# Refining a minibinder against an ABM domain protein

The target was an ABM domain-containing protein from Chloroflexota, and the sequence used may represent just one domain of it.

Target sequence: MASMLVQHKVKDFAEWKKVYDSVADLRASNGELSDKLYRDANDPNRLTLIFKWDSLANAQKYANSPELKAAMEKAGVEGPPSIYFLNEV

The binder was a helical miniprotein of 94 residues.

Starting design: SEEEEDAAAEAEDEAEEARVKPFLQRTPAKLARLIREYIEAVRSGGASEGELKGMLTLISLNMDLIEISKKRIKELEERLRILRRRRRRYRRRQ

A model of the two together, with the target as the first chain:
Amino acid sequence: MASMLVQHKVKDFAEWKKVYDSVADLRASNGELSDKLYRDANDPNRLTLIFKWDSLANAQKYANSPELKAAMEKAGVEGPPSIYFLNEV
Amino acid sequence: SEEEEDAAAEAEDEAEEARVKPFLQRTPAKLARLIREYIEAVRSGGASEGELKGMLTLISLNMDLIEISKKRIKELEERLRILRRRRRRYRRRQ
């Protein structure tokens, strides 16, 4: 089990959230176990997401997948996301 | 060894195929639902242009995801065919 932290800006949170929710099944099929979503306290369009994944390998595959790229483009993600792969201590 | 590496690759590809196939099986129904929701929004006359655009974005994304998933399945099936043929050759060398 692995954790993945993602940070990026979005053009429009409400529109991003619709796309994000619409691909929940895609994430689950790729090994996502849970997610927590945070809006930055000073910039509500800057998002931090913390995921748990069934494995580090699956998290890395999904992060580099054309499916995720397509979803981020449709969701209005601005600039490259920051992605960190983490082990819980 | 080459045989051990091929066995690991086969197992990984089989696991990925098992994840992708159910997604591909479910996504056409999801796409159909999104299209029906879009048609109803148009028929009702109550949806804004922005709401209709958002619905089309979801439809477009799911069309792209179906095509991406189909391509991935085709690639996995070809790789598995090759790896399974190699496994049969290793066994004959025994």

The site was mostly helical. One stretch of the target, around V19, S22, D25 and L26, offered mixed nonpolar and polar side chains. Another ran from N58 and K61 through P66, E67, A70 and A71 to K74. All structures and outcomes here were computed rather than measured, with each sequence change judged by how a structure prediction model rated the interface.

Each candidate was made from the best design so far, called the reference, and compared with it. Substitutions always refer to the binder.

## Candidate 1: E16L and G54S

Binder E16, in helix 1, formed a salt bridge with target K61, while G54, in helix 2, only grazed target E15. With E16L and G54S, the candidate came out far behind in the prediction, and no reliable binding pose emerged. Leucine cannot pair with a lysine's charge, and serine needs more room than glycine. Either might have been responsible.

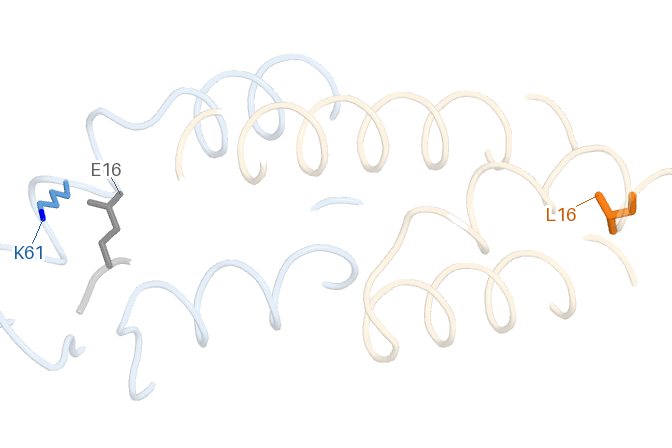
E16L is laid onto the reference pose near target K61, with the old side chain in gray, the new one in orange and target residues in blue. Throughout, dashed lines are the polar contacts of just the one model drawn; a bond that most other predictions lack is treated as absent in the text.

## Candidate 2: E12V and E16R

Binder E12 and E16, a helical turn apart, both formed salt bridges with target K61, and E12 also packed against it. The E12V and E16R candidate scored far below the reference. The model could not place it with confidence. Removing both negative charges and adding a positive one probably turned attraction to the lysine into repulsion, although the two effects could not be separated.

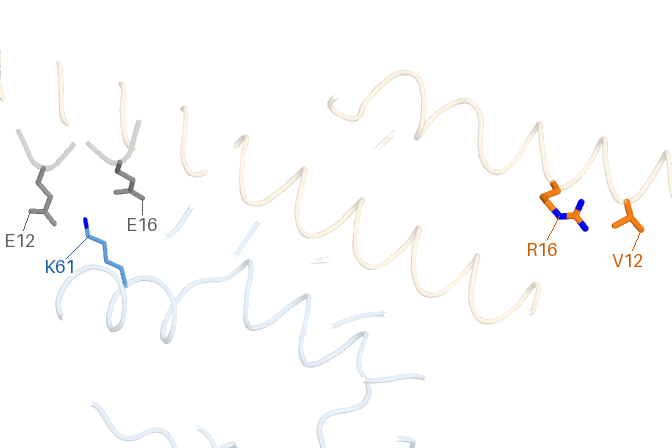
E12V and E16R are overlaid on the reference pose beside target K61.

## Candidate 3: R19L and F23S

In helix 1, R19 hydrogen-bonded to target N58 but lay near the like charge of target K61, and F23 rested on target L26. Together, R19L and F23S left the prediction about level. Neither new residue held a steady contact, and the salt bridge from binder E12 also disappeared. Relief of charge repulsion may have offset these losses, or the contacts may have contributed little.

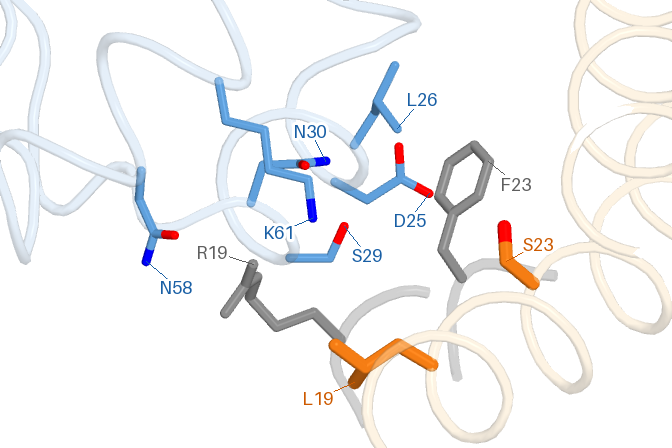
R19L and F23S are shown with target D25, L26, S29, N30, N58 and K61.

## Candidate 4: R72S

Binder R72, in helix 2, had no consistent partner on the target. R72S scored about the same as the reference. The serine just reached target E67, and binder E12 again lost its salt bridge. The arginine apparently added little in this design.

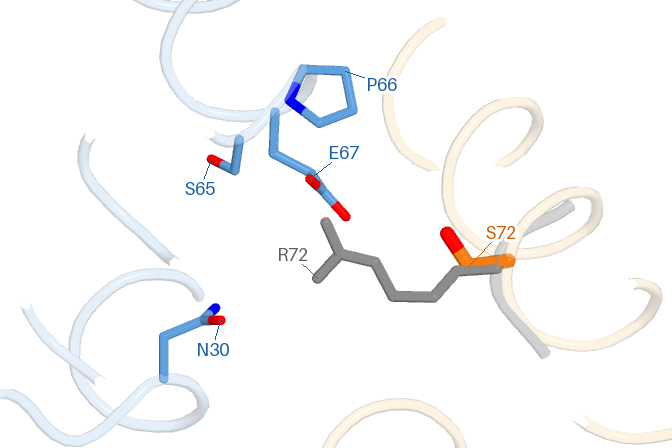
R72S is shown with target N30, S65, P66 and E67.

## Candidate 5: I68A

I68, in helix 2, lay against target P66 and E67. The I68A variant was predicted to bind much more weakly and had no dependable pose. Alanine keeps only a methyl group of isoleucine's branched side chain, so it probably covered too little of the proline ring and the glutamate's carbon stem.

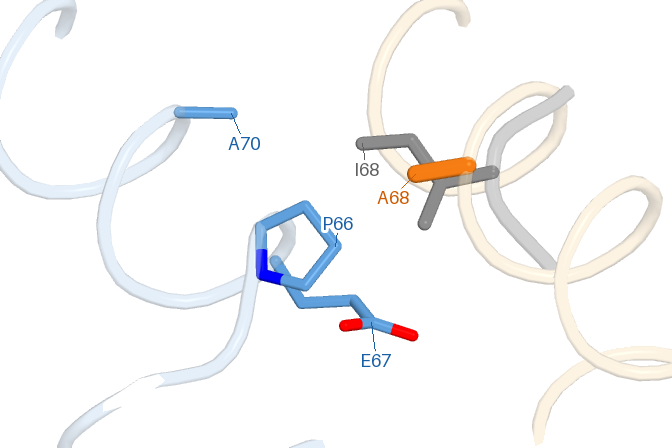
I68A is superimposed on the reference pose by target P66, E67 and A70.

## Candidate 6: K30Y and L61K

Binder K30, in helix 1, made a salt bridge with target D25 and a hydrogen bond to the backbone of target S22. Binder L61, in helix 2, nestled against target A70, A71 and K74. The combination of K30Y and L61K proved far inferior by the score, with no credible complex. One substitution removed a charge pair, and the other put a positive charge against nonpolar surface beside a lysine. Both were plausible causes.

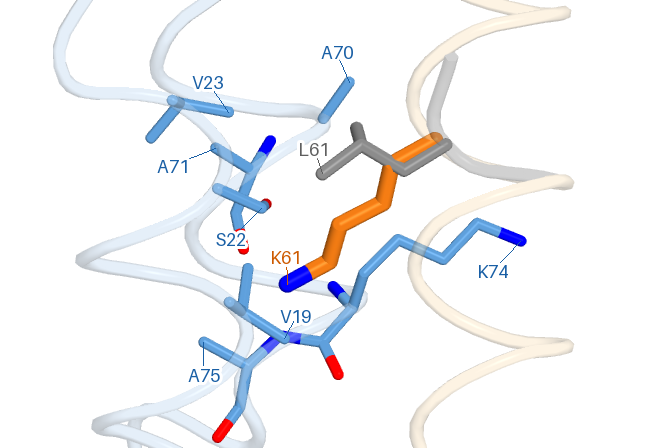
L61K is laid onto the reference pose among target V19, S22, V23, A70, A71, K74 and A75.

## Candidate 7: R79E

R79 lay farther along helix 2 and made no lasting contact with the target. R79E fell far behind in the prediction, and the binding pose became uncertain. Contacts did not explain this result. The charge reversal might have disturbed the binder's own structure or its longer-range electrostatics.

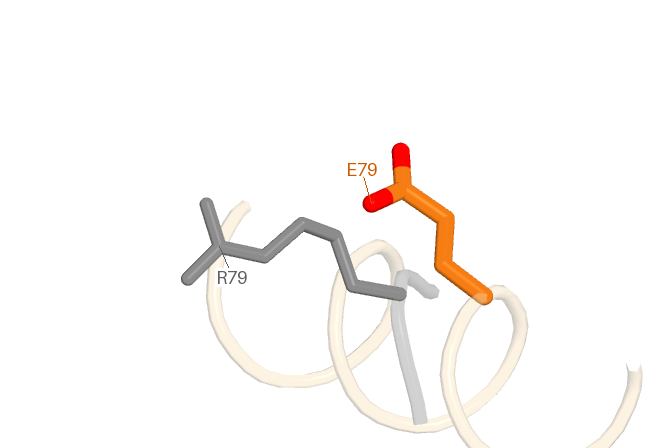
R79E is overlaid on the reference pose, with no target residue near enough to draw.

## Candidate 8: F23Y and T57N

Binder F23 packed against target L26, and T57, in helix 2, against target K74. With F23Y and T57N, the candidate was predicted to bind more tightly, and it became the reference. Y23 spread across target D25, L26 and S29, while N57 kept the packing on target K74 and added a hydrogen bond to its backbone.

Tyrosine suits a mixed surface because it combines a nonpolar ring with a polar tip, and asparagine's amide is a good partner for exposed backbone. Either or both could have supplied the gain.

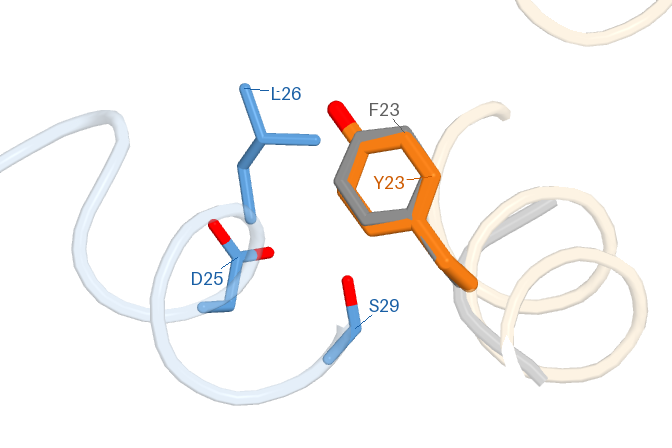
F23Y is shown with target D25, L26 and S29.

## Candidate 9: E12D and I68V

In the new reference, binder E12 paired with target K61, and I68 still covered target P66 and E67. E12D and I68V, each shortening a side chain by one carbon, together scored below the reference. D12 no longer contacted the target steadily, whereas V68 kept both neighbors. Because the E12 salt bridge had been lost before without evident cost, thinner packing at position 68 was a reasonable suspect, but it was not tested alone.

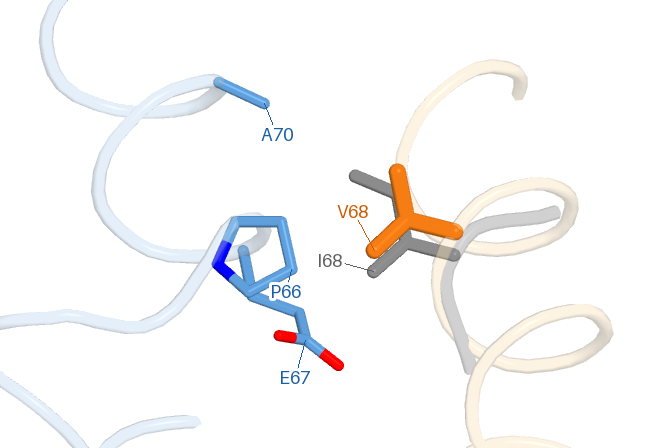
I68V is shown with target P66, E67 and A70.

## Candidate 10: S60K

Binder S60, in helix 2, hydrogen-bonded to target K74. S60K came out behind in the prediction. The new lysine only brushed target K74, and added packing between binder L58 and target K18 did not compensate. A serine hydroxyl can accept a hydrogen bond from lysine, so the substitution probably traded a useful partner for a repelling charge.

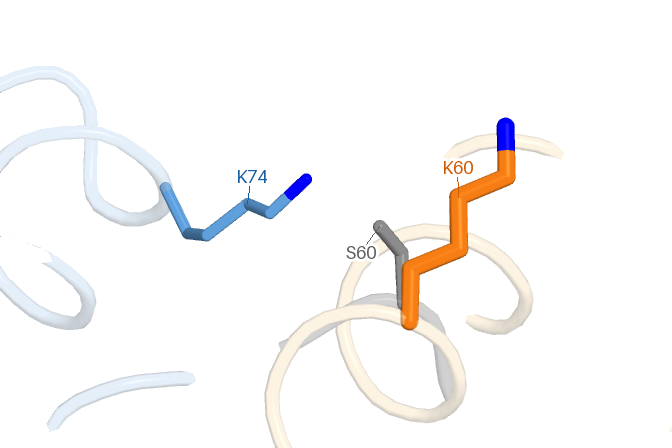
S60K is shown beside target K74.

## Candidate 11: E12S

Binder E12 was one of the glutamates paired with target K61. Replacing it with serine made no appreciable difference to the score. S12 made only glancing contact with the lysine, which suggested that this salt bridge was dispensable while binder E16 remained.

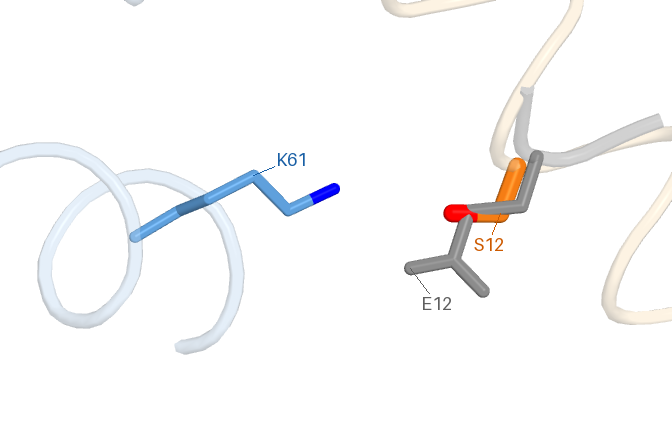
E12S is shown beside target K61.

## Candidate 12: L58W

Binder L58, in helix 2, sat against target V19 and S22. The L58W candidate scored far below the reference, and its position on the target could not be established. Tryptophan is also hydrophobic, but its rigid double ring was probably too large for the space against the target helix.

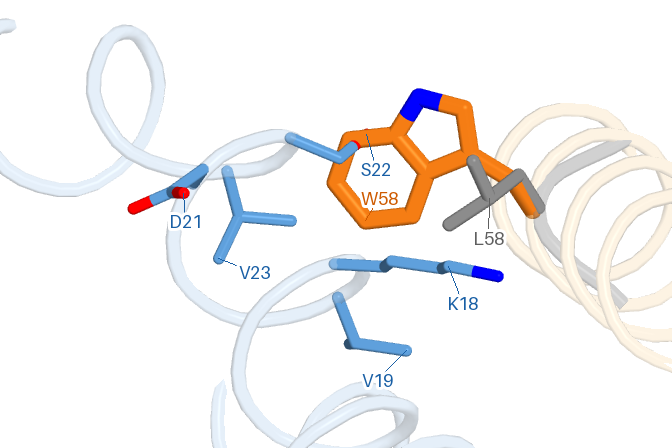
L58W is superimposed on the reference pose near target K18, V19, D21, S22 and V23.

## Candidate 13: E16Y

Binder E16 had kept its salt bridge with target K61. Predicted binding was much weaker with E16Y, which yielded no trustworthy pose. An aromatic ring can lie against a lysine, but here it apparently could not replace a negative charge. Beside the E12S result, this suggested that the two glutamates were not equally important.

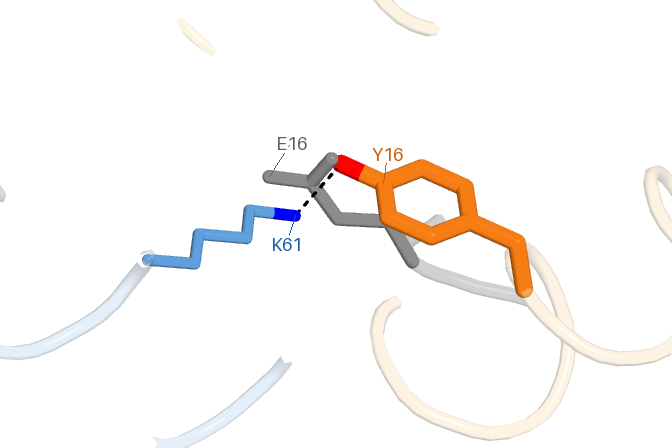
E16Y is shown beside target K61.

## Candidate 14: S69T

Binder S69, in helix 2, lay at the margin of the interface, just touching target E67. S69T came out ahead in the prediction and became the reference, carrying F23Y and T57N with it. The threonine's own contact remained marginal, but binder R72 gained a hydrogen bond to target N30. The benefit may therefore have been indirect, with the added methyl group adjusting how the helix sat.

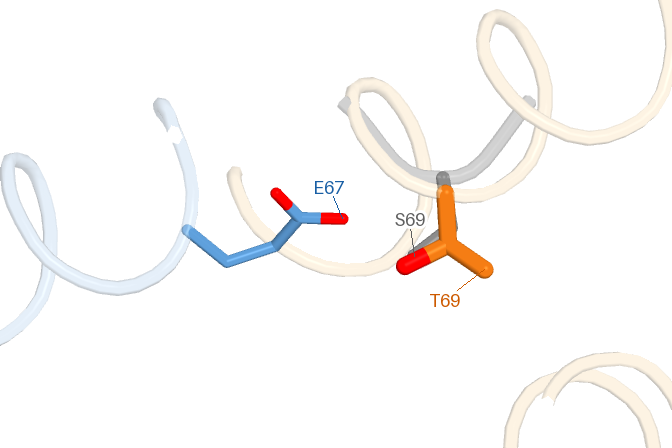
S69T is shown beside target E67.

## Candidate 15: M63A and R85A

Neither M63 nor R85, both in helix 2, touched the target consistently. The candidate carrying M63A and R85A scored on a par with the reference and was not kept. The alanines likewise stayed clear of the target, consistent with these side chains contributing little to the interface.

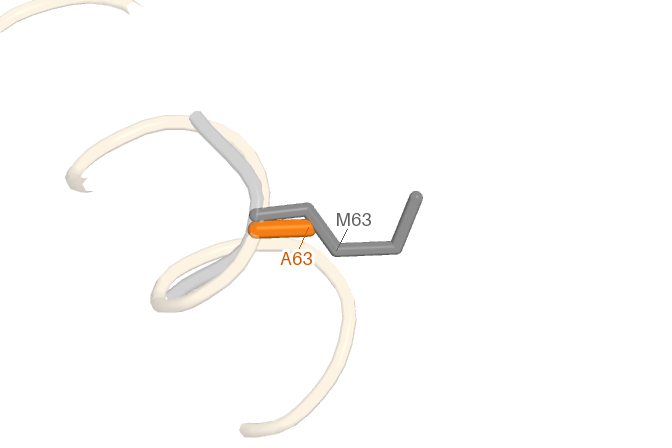
M63A is shown with no target residue close enough to draw.

## Candidate 16: L58F

In this reference, binder L58 packed against target V19. L58F was markedly inferior by the score and gave no convincing pose. Phenylalanine is smaller than tryptophan, yet it fared similarly. The space seemed to suit a flexible, branched aliphatic side chain better than a flat ring.

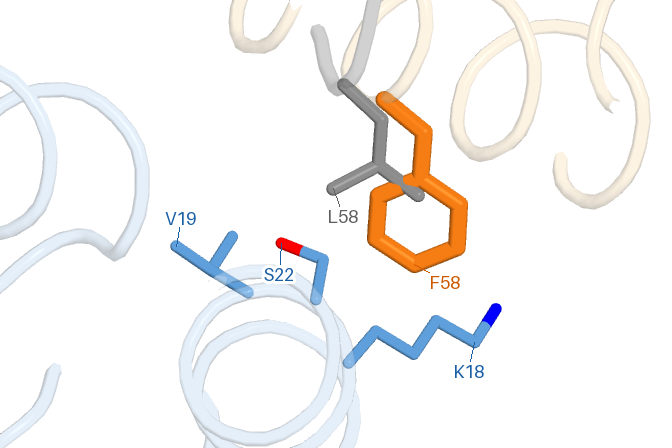
L58F is laid onto the reference pose near target K18, V19 and S22.

## Candidate 17: S60E and I68A

Binder S60 hydrogen-bonded to target K74, and I68 packed against target P66 and E67. With S60E and I68A, the design was predicted to bind more weakly. E60 formed a salt bridge with target K74, but A68 touched only target E67, and binder E12 lost its salt bridge.

The lost proline contact was a likely cause, given the earlier I68A result. The setback was smaller this time, but the reference had also changed, so S60E could not be credited with softening it.

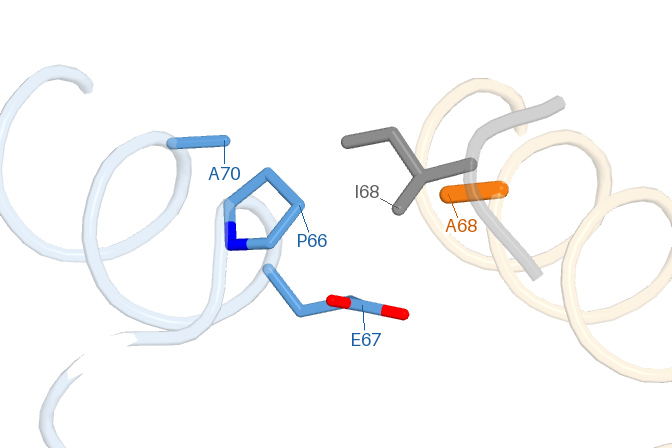
I68A is shown with target P66, E67 and A70.

## Candidate 18: E16L

Binder E16, still paired with target K61, was changed to leucine, this time with G54 left intact. The candidate finished far behind in the prediction, without a reliable pose. E16L alone was thus enough for a large setback in this design. Every candidate that replaced E16 had fared similarly, pointing to its negative charge as the likely requirement.

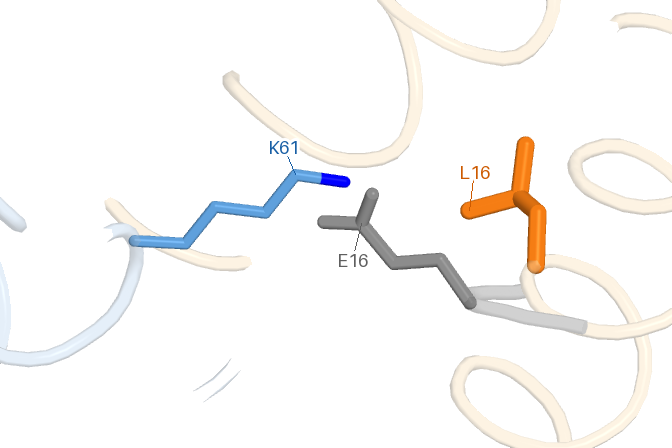
E16L is overlaid on the reference pose beside target K61.

## The final design

Candidate 14 was the best overall. It carried F23Y, T57N and S69T, scored above the starting design and had a confidently predicted interface.

Final sequence: SEEEEDAAAEAEDEAEEARVKPYLQRTPAKLARLIREYIEAVRSGGASEGELKGMLNLISLNMDLIEITKKRIKELEERLRILRRRRRRYRRRQ

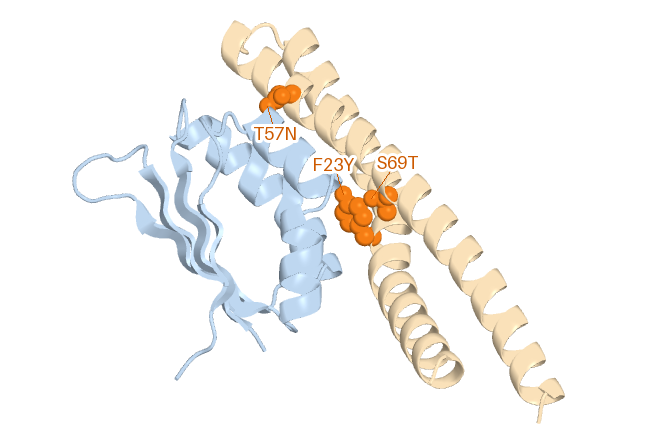
The final complex is shown with the target in pale blue, the binder in pale orange and the side chains that differ from the start as orange spheres.

## What this target wants from a binder

The predictions favored aliphatic packing from helix 2: binder L58 on target V19, L61 on target A70, A71 and K74, and I68 on target P66 and E67. Binder L65 also packed on target L26 and E67, though it was never varied. Size appeared to matter in both directions, since aromatic rings at position 58 and smaller side chains at 68 accompanied poorer predictions.

Among the charged positions, the clearest preference was for glutamate at binder position 16, facing target K61, whereas position 12 tolerated serine. Binder K30 paired with target D25, but K30 and L61 were only changed together, so retaining both was the cautious reading.

At the polar margins, the predictions favored Y23 over target D25, L26 and S29 together with N57 at the backbone of target K74. They also favored serine over lysine at binder position 60, and threonine at 69. In the final model, binder R72 reached target N30 and E67, and R19 reached target S29 and N58, although neither arginine had seemed essential in the starting design.

The predictions argued against removing the charge at position 16, crowding 58, trimming 68 or placing a lysine opposite target K74. They also argued against reversing the charge of binder R79, even though it made no steady contact with the target.